# Shaping a nanobody against a 3-keto-disaccharide hydrolase domain

A lysine sits between a serine and a phenylalanine in one loop of this site, offering both a positive tip and a greasy stem. It belongs to the target, a 3-keto-disaccharide hydrolase domain-containing protein from Bacteroidota. All structures and binding outcomes here are computed predictions, not laboratory measurements.

The target sequence is: MNKLILSVSLLLLAAGVQGQTRDNELTTQEQADGWQLLFNGKDLTGWKTTRGISPNEDWQIADGVLSVRPETKGHRDIISDEQYSDFDLRIDFKITKGANSGIKYFFTNYEEGGWLGPEYQIIDNQNHPDAKLGLHGNRQLSTLYDLLPVTNKVAIKVGEWNQARIVAHGSKVTHYVNGQEVLTYDRKSPEFEQARELSKFKEVKPSFGSINKGHILLQDHGDVVFFKNIKIKSL

The starting nanobody, our first lead, is: EVQLVESGGGLVQPGRSLTLSCAASGFTISNYDLGWYRQAPGKQRELVAAIANSRTYYADSVKGRFTISRDNAKNSIYLQMNSLRPEDTALYYCAADPDLDRLYYWGQGTQVTVSS

Predicted structure:
Amino acid sequence: MNKLILSVSLLLLAAGVQGQTRDNELTTQEQADGWQLLFNGKDLTGWKTTRGISPNEDWQIADGVLSVRPETKGHRDIISDEQYSDFDLRIDFKITKGANSGIKYFFTNYEEGGWLGPEYQIIDNQNHPDAKLGLHGNRQLSTLYDLLPVTNKVAIKVGEWNQARIVAHGSKVTHYVNGQEVLTYDRKSPEFEQARELSKFKEVKPSFGSINKGHILLQDHGDVVFFKNIKIKSL
Amino acid sequence: EVQLVESGGGLVQPGRSLTLSCAASGFTISNYDLGWYRQAPGKQRELVAAIANSRTYYADSVKGRFTISRDNAKNSIYLQMNSLRPEDTALYYCAADPDLDRLYYWGQGTQVTVSS
């Protein structure tokens, strides 16, 4: 009887070790499944700014955590060197009180509109006024910023780690908070087109959201936000 | 080149009014989120009023006293400030988001001082 209990405990420990990693590391299974780290925990290798300005003035790395420095003016977003089309993207984030940031994907240069991409919003809904400016709450946490509100609200706490996840496959994109689906949209649907017409993106050419390949962007809005465990899998 | 130039600040007595103006050049304001921010000494910058699409926002401390507006023909943004209080004393900035969170354009600011 006691031998069976020990065997179960050893299996749980082995599974826990394989299913739980140190920050900024992939498990053996994740590597075999095609996951890649976008942040190595040490520096911004694989990331750049779109303006040729060093991100070090606004970004810092300490103990494997990437963050926007306190008291910055912003304007030094970082983008991945690589571009992605279909993907599963996972990012741990932590916000400070009143913070605003975001994750953009399919980030690219539009002929009319400039550098843009759909955005998974990261914001303190309670304490940041931009969360109150959206139509039907479409500028709140994890929304498709200024386009579509979430259909399932998941609250987070300031100062705690949370996981953002974005799955893009074909014309469909799904946003998650802490493993819970909060929004699924179809970039080719009438609902998306209607949202675009009511948004700040209505004059973008080609039509906003029609380009399904581009960089991953972490937004520097001048607020302190923390990131780690940034990983992506092409689908 | 994108520029935002604020004007209309000054020293006023409590209860009086001021109108701040912000002239934009190098872009057309009609397609941008537009806002007025203020920063008092030793405090963080706060959003006072904003226009996003056809919606407006006002901080609780200024609701009913301040009105944001824009004139697309003059490419200008305004803040009407009525019933001014000493706590409204701050450096006021006009801001625009021409690249949708990619770059905030800020003016140099215009000082508003409310005291006797």

Residues are numbered sequentially along each chain, not by an antibody scheme, and every replacement is in the binder.

## Step 1: D33Q

What happens when D33Q neutralizes an acid in CDR1? The modelled interaction gets weaker. Asp33 forms salt bridges with target Arg139 and Lys200, whereas the glutamine variant cannot be placed reliably. This basic patch probably needs a negative partner, and Asp33 stays.

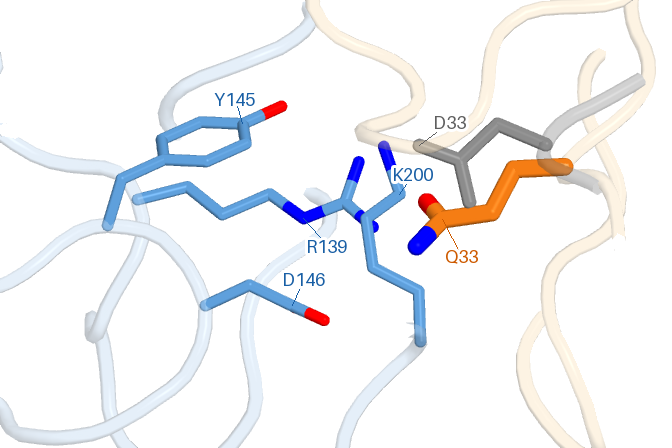
D33Q is laid onto the earlier pose, with the old side chain gray, the new one orange and target Arg139, Tyr145, Asp146 and Lys200 blue. These views use one predicted model apiece and draw its polar contacts as dashes; the text counts only contacts that most of the models share.

## Step 2: L100G

How does the design respond when L100G removes a CDR3 side chain? Predicted binding is about the same. Leu100 rests against target Leu116, Lys200 and Phe201, while glycine only grazes the surface. A new salt bridge from binder Asp99 to target Lys104 may compensate. The current lead keeps leucine.

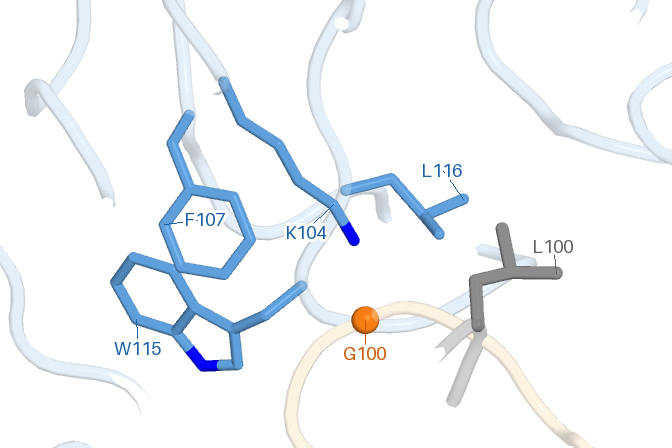
L100G appears with target Lys104, Phe107, Trp115 and Leu116, the old binder laid onto the new pose.

## Step 3: D99G

And what of a glycine next door, D99G? This brings a predicted loss. Asp99 only brushes target Lys104, Trp115 and Leu116, so its contacts hardly explain why the variant lacks a dependable pose. Glycine may loosen CDR3 here, and the aspartate is retained.

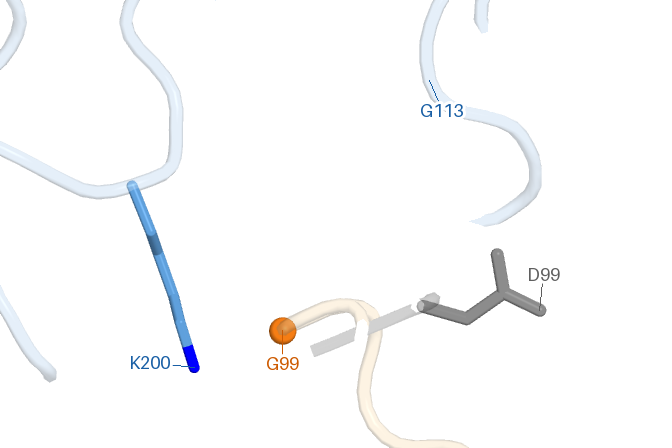
D99G is laid onto the earlier pose beside target Gly113 and Lys200.

## Step 4: N53R

Does N53R, a longer and positive side chain in CDR2, make a difference? By the model, hardly any. Asn53 skims the target around Arg139, Asp146 and Ser199. Arginine reaches target Leu198 and hydrogen bonds to its backbone, but CDR3 loses contact with target Thr50 and Leu116, perhaps cancelling the benefit. Asn53 remains.

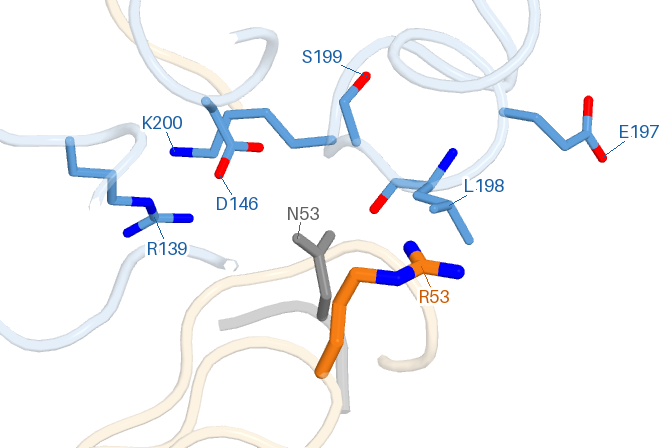
N53R is shown among target Arg139, Asp146, Leu198, Ser199 and Lys200.

## Step 5: Y57Q

What follows when Y57Q trades a CDR2 ring for an amide? The variant is less likely to bind, by the model. Tyr57 lies against Pro129, Lys132 and Leu133 on a helical stretch of the target, and with glutamine the pose becomes uncertain. The broad ring probably covers these nonpolar surfaces better, and it stays.

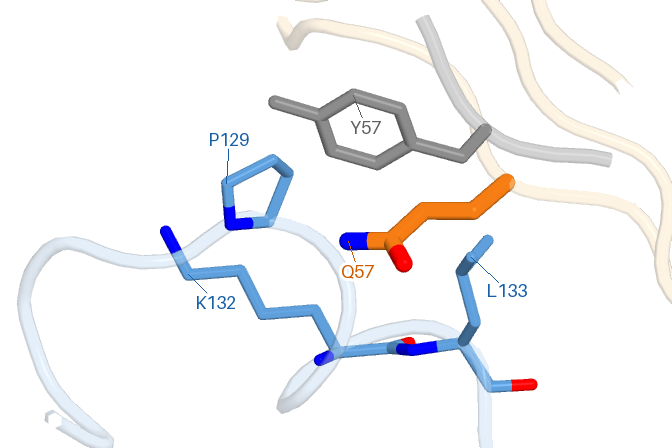
Y57Q is shown with target Pro129, Lys132 and Leu133.

## Step 6: R102K

Does it matter which base CDR3 carries, as in R102K? The modelled interaction holds roughly level. Arg102 hydrogen bonds to target Thr50 and leans on Phe107 and Trp115, while lysine settles against target His221. Either long, positive side chain seems able to find a resting place. Arginine is kept.

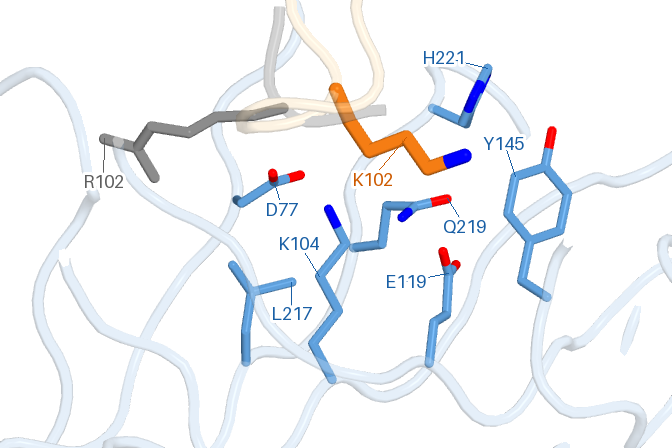
R102K appears near target Asp77, Glu119, Gln219 and His221.

## Step 7: D101Q

What does D101Q do by neutralizing a CDR3 acid? It produces a large predicted gain. Asp101 hydrogen bonds through its backbone to target Gln219, but holds its charge close to the likewise negative target Glu119. Glutamine instead bonds to the backbone of target Trp115, and the pose shifts. Relief of repulsion is a plausible cause, and this variant becomes the current lead.

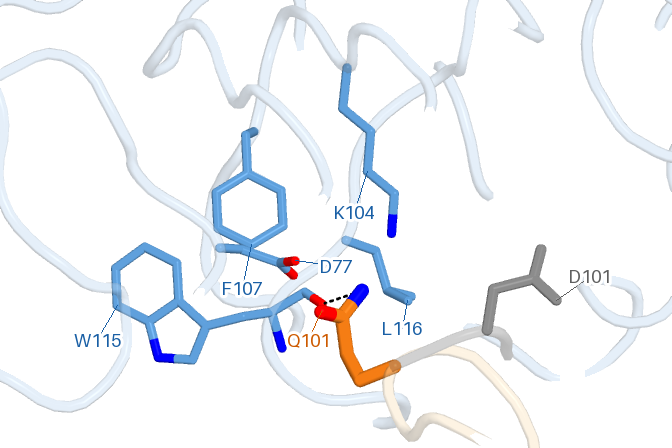
D101Q appears with target Asp77, Lys104, Phe107, Trp115 and Leu116, the old binder laid onto the new pose.

## Step 8: Y32R

How does Y32R fare, exchanging a CDR1 ring for a positive charge? The modelled interaction gets stronger. Neither residue touches the target steadily, so direct contacts do not explain it. Elsewhere, binder Tyr57 regains target Pro129 but loses a hydrogen bond to Gly134, binder Arg102 meets target His221, and binder Leu103 leaves target His75. Arg32 joins the current lead.

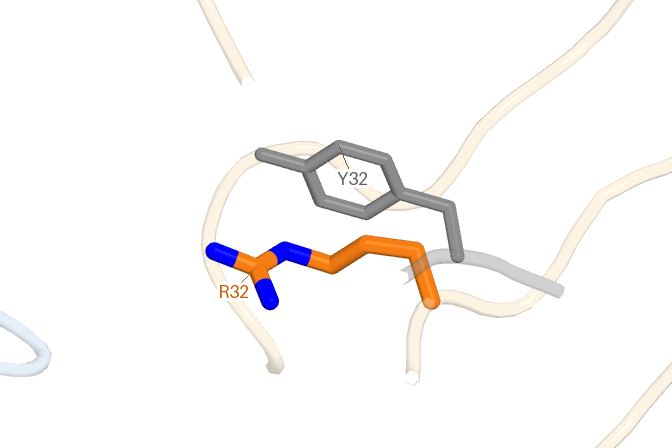
Y32R is shown with no target residue near enough to draw.

## Step 9: R55Q

What comes of R55Q, a shorter, neutral replacement in CDR2? The result is a predicted loss. Arg55 lies across target Leu133 and Leu135 and hydrogen bonds to the backbone of Gly134. Glutamine keeps only Leu135, so poorer coverage of the leucines may be the cost. The current lead is unchanged.

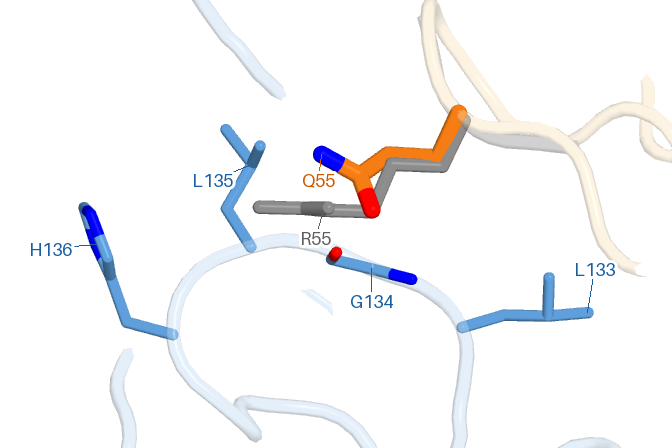
R55Q is shown beside target Leu133, Gly134, Leu135 and His136.

## Step 10: D97I

What if D97I makes an early CDR3 position hydrophobic? The design is far less likely to bind, by the model. Asp97 forms a salt bridge with target Lys200, which isoleucine cannot do, and no trustworthy pose emerges. Depriving that lysine of a counter-charge is the likely problem. Asp97 stays.

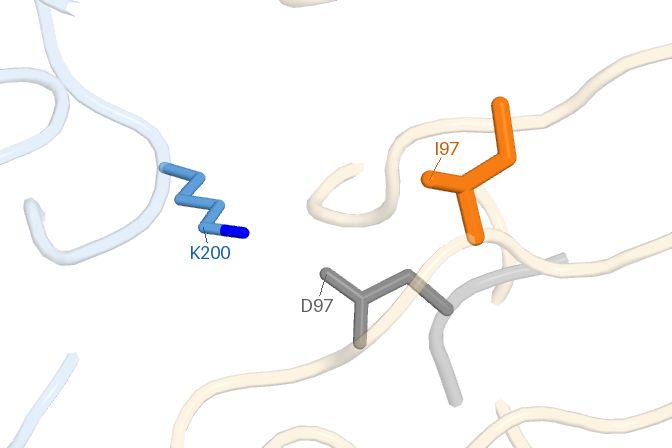
D97I is laid onto the earlier pose next to target Lys200.

## Step 11: D97T+L100I

How do two CDR3 replacements, D97T+L100I, work together? The modelled interaction gets much weaker. Thr97 loses the salt bridge to target Lys200 and finds no lasting partner. Ile100 keeps target Leu116 but lets go of Lys200 and Phe201. New contacts elsewhere evidently do not compensate. Neither replacement can be blamed alone, and both are dropped.

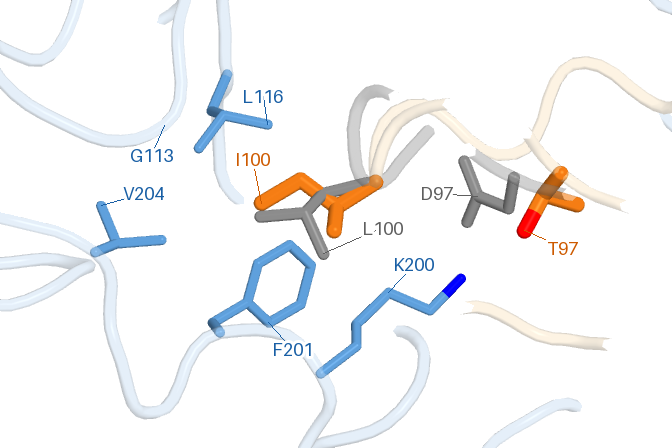
D97T+L100I appears with target Gly113, Leu116, Lys200, Phe201 and Val204.

## Step 12: L100V

What does trimming one carbon with L100V do? It causes a large predicted loss, so leucine stays. Valine touches the same target Leu116, Lys200 and Phe201, leaving the result unexplained locally, although binder Tyr57 slips from target Pro129 and binder Arg102 from target His221. Since glycine is tolerated in step 2, albeit in an earlier lead, size alone is a doubtful explanation. Branching next to the backbone, shared by valine and isoleucine, may strain the loop.

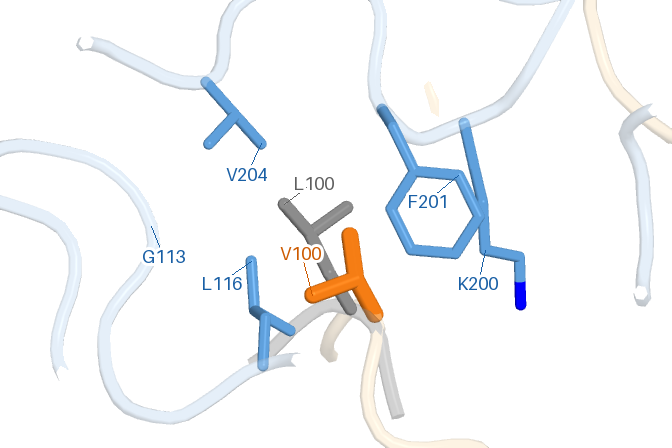
L100V is shown among target Gly113, Leu116, Lys200, Phe201 and Val204.

## Step 13: D97E

What about lengthening an acid with D97E? Predicted binding barely moves. Glutamate preserves the salt bridge to target Lys200. Set beside the isoleucine and threonine variants, this suggests that charge matters more than exact reach. The current lead retains aspartate.

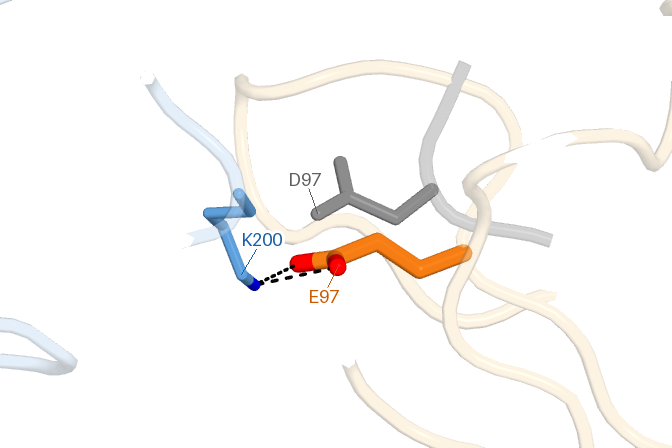
D97E is shown with target Lys200.

## Step 14: R55V+Y104D

Where does R55V+Y104D lead, with valine in CDR2 and an acid in CDR3? It gives a predicted gain, and both replacements are kept. Val55 gives up the hydrogen bond to target Gly134 but, unlike glutamine, covers both Leu133 and Leu135, a natural fit for a hydrophobic side chain. Asp104 touches and hydrogen bonds to target His75, as tyrosine does. Binder Asn53 and Tyr57 also pick up target Ser199 and Lys132, respectively. The credit cannot be divided between the replacements.

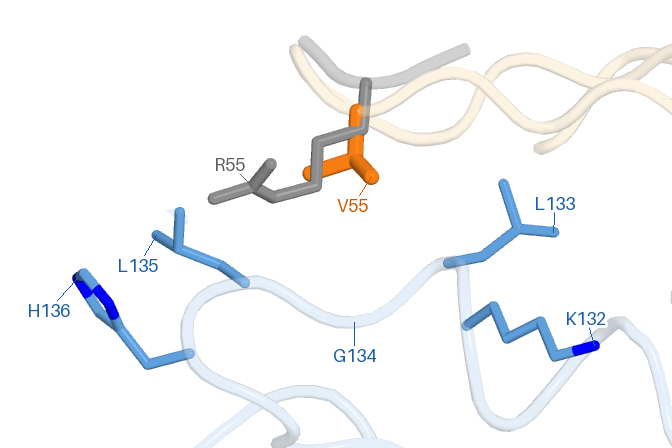
R55V appears beside target Lys132, Leu133, Gly134, Leu135 and His136.

## The resulting design

The best design carries Y32R+R55V+D101Q+Y104D. By the model, it is far more likely to bind than the start, and its interface is predicted with confidence.

Its sequence is: EVQLVESGGGLVQPGRSLTLSCAASGFTISNRDLGWYRQAPGKQRELVAAIANSVTYYADSVKGRFTISRDNAKNSIYLQMNSLRPEDTALYYCAADPDLQRLDYWGQGTQVTVSS

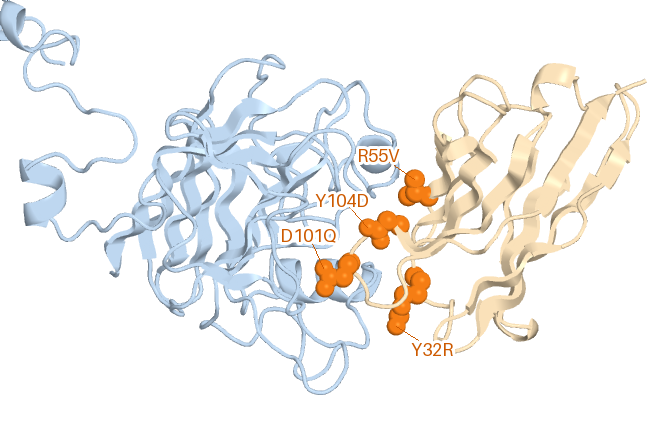
The whole complex shows the target in pale blue, the binder in pale orange and the side chains of Y32R+R55V+D101Q+Y104D as orange spheres.

## What this target wants

The predictions favor acids at binder positions 33 and 97, both paired with target Lys200, with Asp33 also reaching target Arg139. Either aspartate or glutamate serves at 97. Nearby, leucine at 100 suits target Leu116 and Phe201.

Along target Pro129 to Leu135, they favor nonpolar coverage: a ring at binder position 57 and a side chain at 55 that spans both leucines.

The rest of the CDR3 interface is largely polar. In the final model, neutral Gln101 hydrogen bonds to target Lys104 and the Trp115 backbone, Arg102 pairs with target Glu119, and Asp104 bonds to target His75. Arginine is also favored at binder position 32, apparently indirectly.

In the binder, the predictions argue against removing the charge at 33 or 97, glutamine at 55 or 57, glycine at 99, valine and possibly isoleucine at 100, and an acid at 101.